A tryptophan juts from a helix of the target, a HEPN domain-containing protein from Polyangiaceae, and a second tryptophan ends the chain. The binder is a nanobody (VHH), numbered sequentially along its chain. Nothing here is measured in a lab: every structure is predicted, and every effect is judged by computation.

Target sequence: MARSSALTLSTKAADLLSAALRHVRDAEHLLDPAAGYTSPDQAYHLAGYGPECARKATVSLRWLDQAIGHGVETSAADVTAFMLDLDPLARRYDVPMDAARCSALSAWRVEARYQRTGARSRSEAQALCQEAREVVDSVAVALWADGRIAEGHTPW

Starting nanobody: QVQLVESGGGLVQPGGSLRLSCAASGFTFSSHTMSWVRQAPGEGFEWVSSISRRGRARDGDSAKGRFTTSRDDAKNTLYLQMSNLQPEDTGVYYCATLLTGAGKGYGLSWGQGTQVTVSS

The target's tryptophans are W144 and W156. The helix bearing W144 runs from a charged stretch (E131, R133, E134, D137) through S138 to a nonpolar one (V141, A142, A145), and target residues R92 to R101 lie alongside. The starting nanobody meets this surface with its framework and all three CDR loops. Each variant is built on, and compared with, the incumbent, the best design so far.

## Variant 1: L108W

Binder L108, in CDR3, rests against target W144 and W156. With L108W the modelled interaction gets much weaker, and the nanobody can no longer be placed reliably. Tryptophan offers more hydrophobic surface, but its rigid double ring may need more room than this spot has.

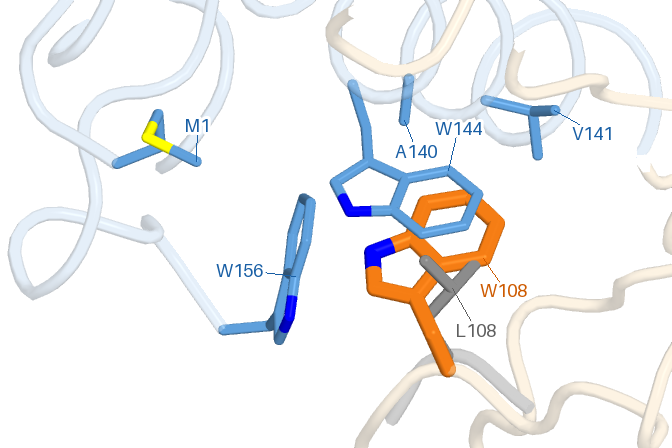
L108W near target W144 and W156, with the old side chain gray, the new one orange and target residues blue. Here and below, any dashes link polar atoms that lie close in one sampled model; the text goes by what most predictions agree on, which may be fewer bonds.

## Variant 2: L108H

L108H gives the same leucine's place against the target tryptophans to a smaller, polar ring. The result is a far weaker modelled interaction, with no dependable binding geometry. Histidine's flat shape and polar nitrogens probably make it a poor substitute for a branched hydrocarbon here.

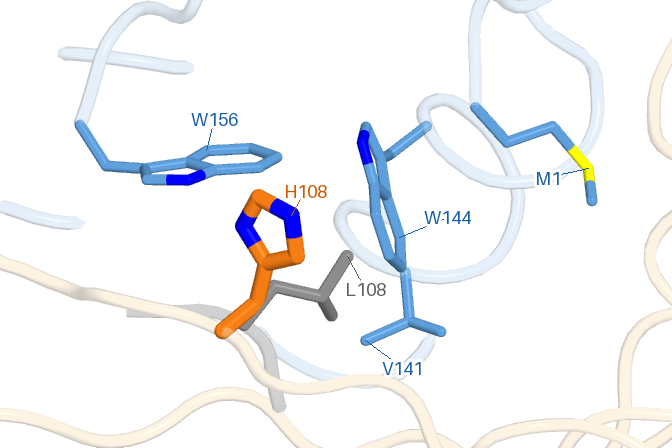
L108H with target V141, W144 and W156.

## Variant 3: L98Y

Also in CDR3, binder L98 touches target D137 and W156. L98Y weakens the modelled interaction sharply and leaves the arrangement of the complex uncertain. There are no trustworthy new contacts to read, though a long, stiff tyrosine could plausibly crowd the space the leucine fills.

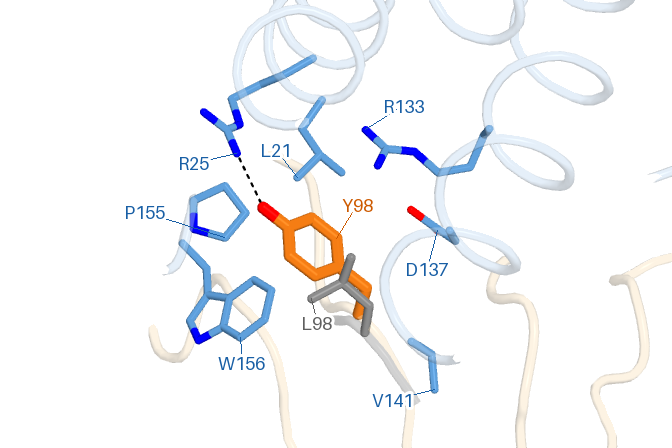
L98Y among target residues including D137, V141 and W156.

## Variant 4: T33V and L108K

T33V removes the hydroxyl from a binder CDR1 residue that lies against target S138, while L108K puts a charge where leucine meets the tryptophans. The modelled interaction gets much weaker, without a credible placement. Lysine on a nonpolar patch is the natural suspect given the earlier results at 108, but the two mutations cannot be separated.

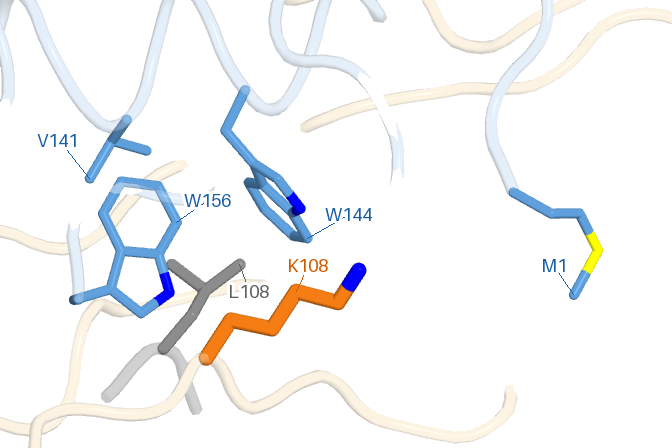
L108K beside target V141, W144 and W156.

## Variant 5: S35L

Binder S35, at the end of CDR1, only grazes target V141. S35L brings a large drop in the modelled interaction, and no convincing complex forms. A light contact need not mean an empty cavity: leucine may run into the target helix or disturb the nanobody's neighbouring side chains.

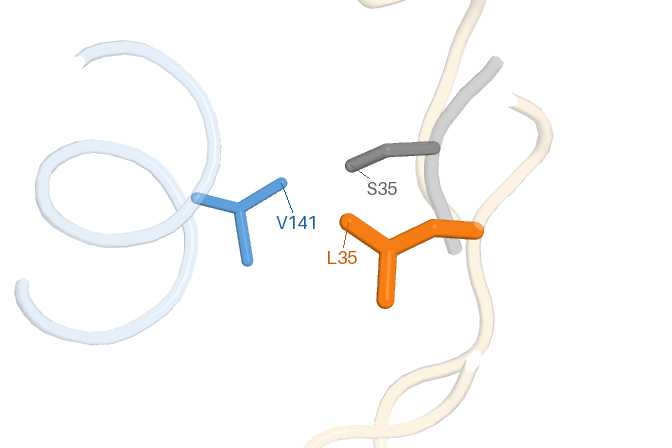
S35L next to target V141.

## Variant 6: L108Y

L108Y sets a phenol ring in place of the binder leucine that touches target W144 and W156. Again the modelled interaction is far weaker and the docking unreliable. Nearby aromatic residues, it seems, do not guarantee that another ring has room to stack.

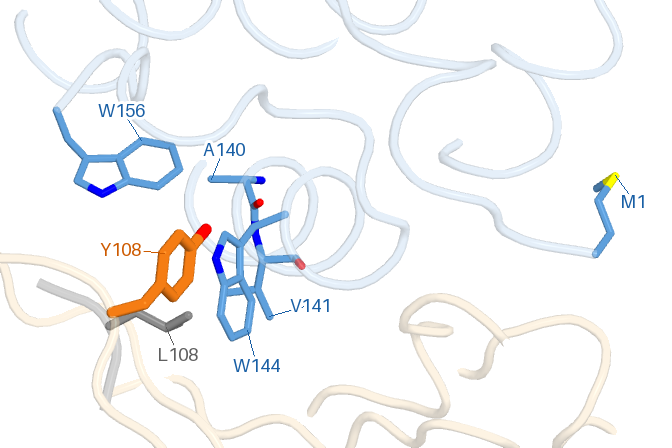
L108Y with target A140, V141, W144 and W156.

## Variant 7: S50N and R58L

Both mutations are in CDR2. Binder S50 brushes target S138, while R58 hydrogen-bonds to S138 and the backbone of target D94 and leans on V95. With S50N and R58L, the modelled interaction is essentially unchanged.

N50 sits against S138 and hydrogen-bonds to its backbone. L58 keeps the V95 contact but cannot make the arginine's hydrogen bonds. Elsewhere, binder V37 loses target W144, and binder T100 loses target R133. Gains and losses may cancel, and the starting design remains the incumbent.

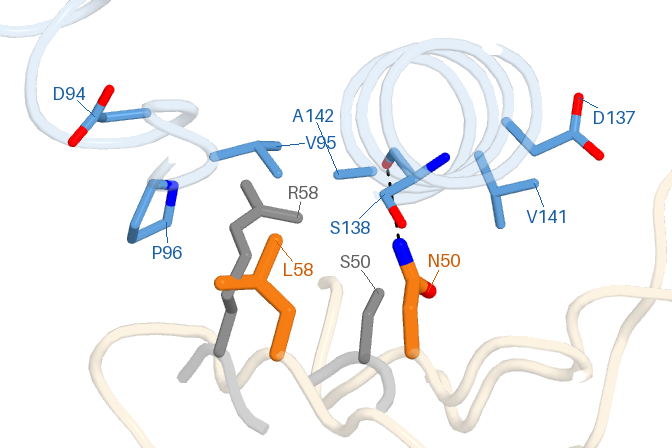
S50N and R58L near target D94, V95 and S138.

## Variant 8: H32K and R53S

Binder H32, in CDR1, has no consistent target contact, and R53, in CDR2, lies against target Q130 and E134. Together, H32K and R53S make the modelled interaction stronger.

K32 forms a salt bridge with target D137, despite sitting near the positive R133, and S53 hydrogen-bonds to E134. Binder R54 adds a salt bridge with target E131 and binder R56 a hydrogen bond to the backbone of target A100, while binder T100 leaves R133. Better pairing with the helix's acidic residues is the likely reason, although neither mutation can be credited alone. Both are carried forward.

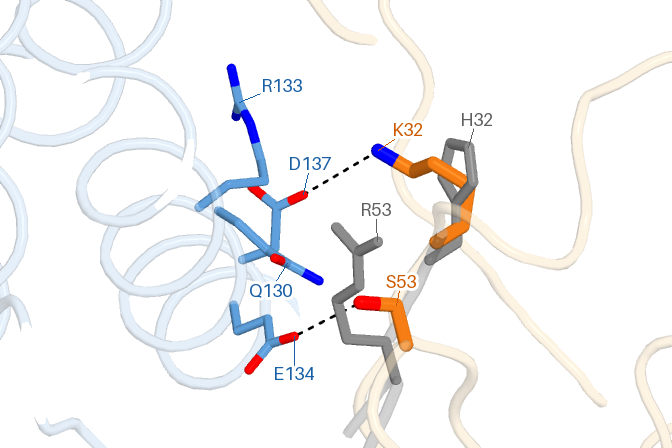
H32K and R53S facing target Q130, R133, E134 and D137.

## Variant 9: S35I

On the new incumbent, S35I replaces the binder serine that skims target V141. A much weaker modelled interaction follows, with the nanobody's position unresolved. Isoleucine branches closer to the backbone than leucine yet fares similarly, suggesting that the position has little tolerance for hydrophobic bulk.

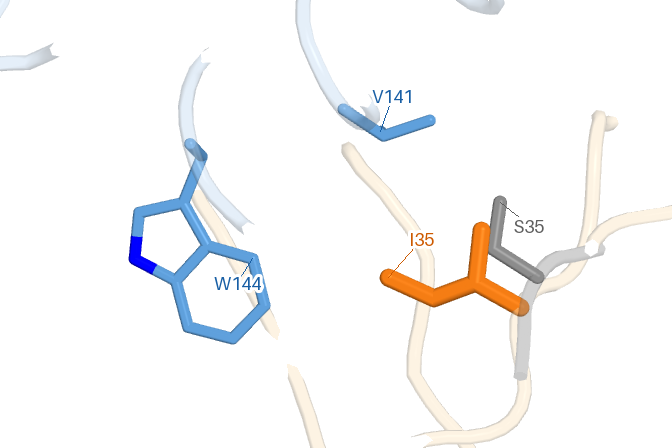
S35I near target V141 and W144.

## Variant 10: S52I

Binder S52, in CDR2, sits against target E134. S52I leaves the modelled interaction about where it was. Isoleucine keeps that contact, and binder T33 and S53 gain backbone-mediated hydrogen bonds with E134, but binder R54 loses its salt bridges to target E131 and E134. The larger side chain appears to reshuffle contacts without net benefit, and it is not kept.

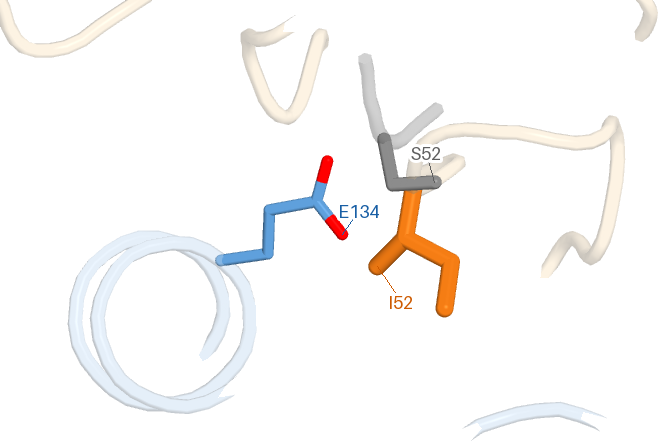
S52I beside target E134.

## Variant 11: R56N

Binder R56, in CDR2, hydrogen-bonds to the backbone of target A100 and lies against R101, bringing like charges together. With R56N, the modelled interaction gets stronger. The short, neutral asparagine gives up the hydrogen bond and makes only light contact with R101. Relief from charge repulsion probably outweighs the lost bond, and R56N joins the incumbent.

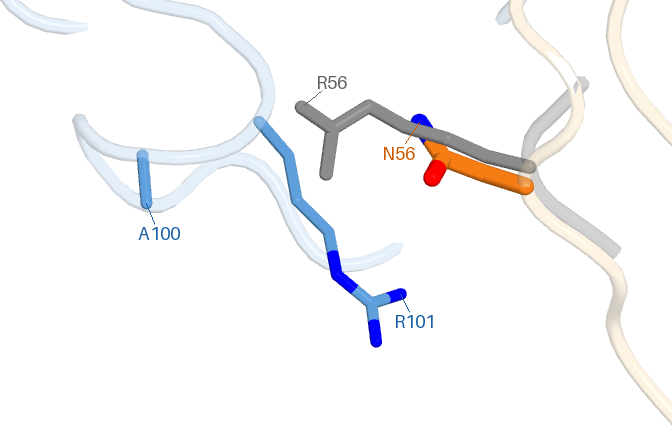
R56N with target A100 and R101.

## Variant 12: L108D

In this incumbent, binder L108 touches target V141 as well as W144 and W156. L108D weakens the modelled interaction, though less severely than the earlier mutations here.

D108 still meets W144 and hydrogen-bonds to W156, but leaves V141. Binder A96 and L98 pick up nonpolar contacts, while binder F45 loses W144, T33 loses S138, and the salt bridge from K32 to target D137 disappears. Aspartate's roughly leucine-like outline may let it fit, but its charge is probably costly in these surroundings.

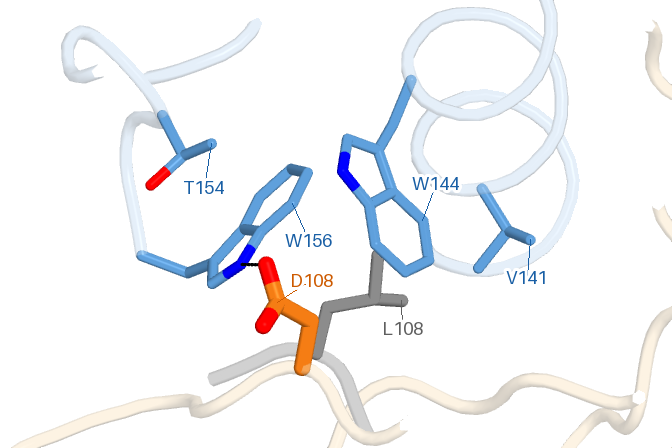
L108D among target V141, W144, T154 and W156.

## Variant 13: T33H and R58Y

Binder T33 rests on target S138. Binder R58 hydrogen-bonds to S138 and the backbone of target Y93 and D94, and touches V95. Combining T33H with R58Y produces no appreciable change in the modelled interaction.

H33 contacts target D137 and S138. Y58 spreads over V95, P96, R101 and E134, hydrogen-bonding to the last two, and binder S52 and N56 also bond to E134. Against this, binder K32 and L98 lose their contacts with D137, and S53 its bond to E134. The new network seems merely to offset the old, so the incumbent stays.

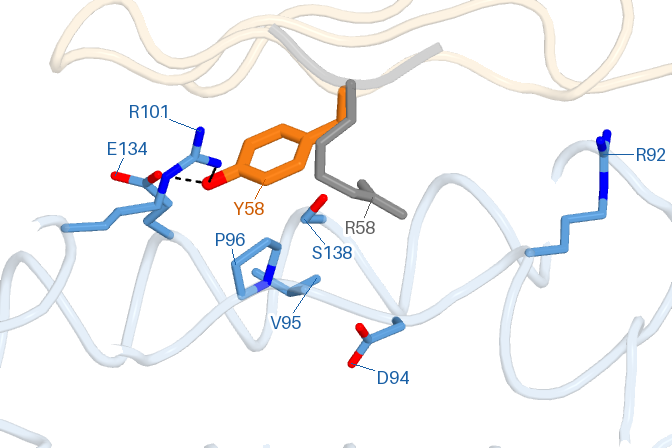
R58Y near target V95, P96, R101, E134 and S138.

## Variant 14: R54P and L108Y

R54P removes a binder arginine that forms salt bridges with target E131 and E134 and hydrogen-bonds to the R101 backbone. L108Y replaces the leucine against target V141, W144 and W156. The modelled interaction falls steeply, and no reliable complex emerges. Proline cannot supply those polar contacts and may distort CDR2, but L108Y was already damaging in the starting design, so proline's share is unknown.

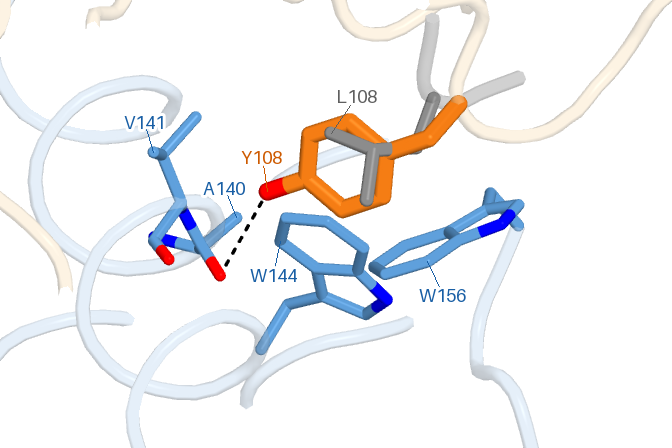
L108Y alongside target A140, V141, W144 and W156.

## Variant 15: L108Y

Here L108Y is the only mutation to the incumbent, at the leucine touching target V141, W144 and W156. The modelled interaction gets much weaker, so the tyrosine needs no help from R54P to cause a large loss.

This time the contacts can be read. Y108 touches the same residues and hydrogen-bonds to the backbone of target A140 and V141, but binder F45 loses W144 and L98 loses W156. The ring may win its own contacts by displacing its neighbours'.

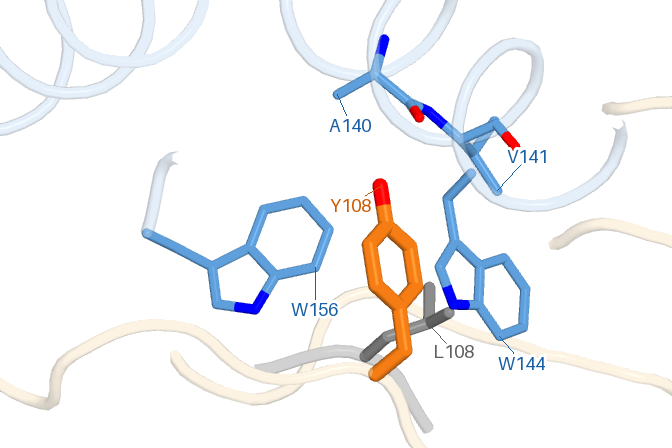
L108Y and target residues A140, V141, W144 and W156.

## Variant 16: T33A

T33A trims the binder threonine lying against target S138 to a methyl side chain. The modelled interaction strengthens, and the mutation is kept.

A33 touches target E134 instead. The backbone of binder S53 now hydrogen-bonds to E134, L98 reaches target V141, and Y106 bonds to target R133. Some contacts go, including the salt bridge between binder R54 and E134. A smaller residue may let the surrounding loops settle better against the helix.

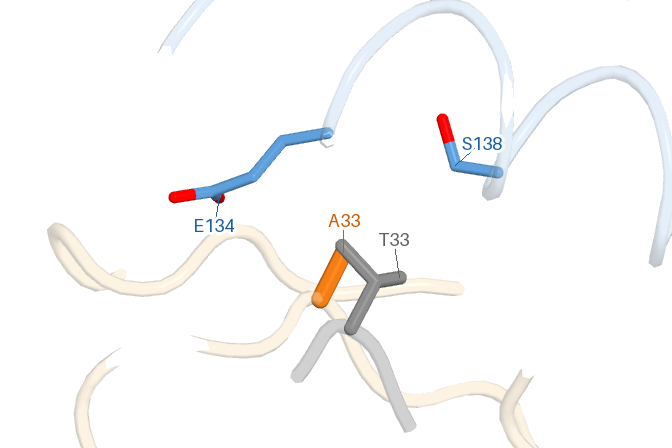
T33A with target E134 and S138.

## What the target wants

The best design overall carries H32K, T33A, R53S and R56N. Its modelled interaction is much stronger than the starting design's, and its interface is predicted with confidence.

Final nanobody: QVQLVESGGGLVQPGGSLRLSCAASGFTFSSKAMSWVRQAPGEGFEWVSSISSRGNARDGDSAKGRFTTSRDDAKNTLYLQMSNLQPEDTGVYYCATLLTGAGKGYGLSWGQGTQVTVSS

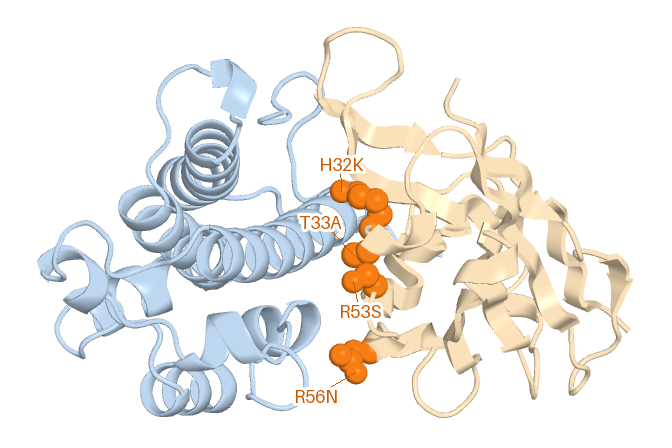
The whole final complex, with the target pale blue, the binder pale orange and the side chains that differ from the start as orange spheres.

At target V141, W144 and W156, the predictions favor compact hydrophobic side chains: keep binder L98 and L108. Framework residues V37, F45, W47 and W110 extend that contact across target A142, W144 and A145, although none has been varied.

Along the charged stretch, they favor binder K32 opposite target D137 together with S53 at E134, and a small alanine at 33. Binder R54 pairs with target E131, and Y106 hydrogen-bonds to R133 and D137. Beside target R101, neutral N56 is preferred to arginine. Binder D61 pairs with target R92, and R58 links target D94 to S138, though 58 accepts leucine or tyrosine in the combinations tried, much as 52 accepts isoleucine.

The predictions argue against rings or charges at binder position 108, tyrosine at 98, bulky hydrophobic residues at 35, and a positive charge facing target R101.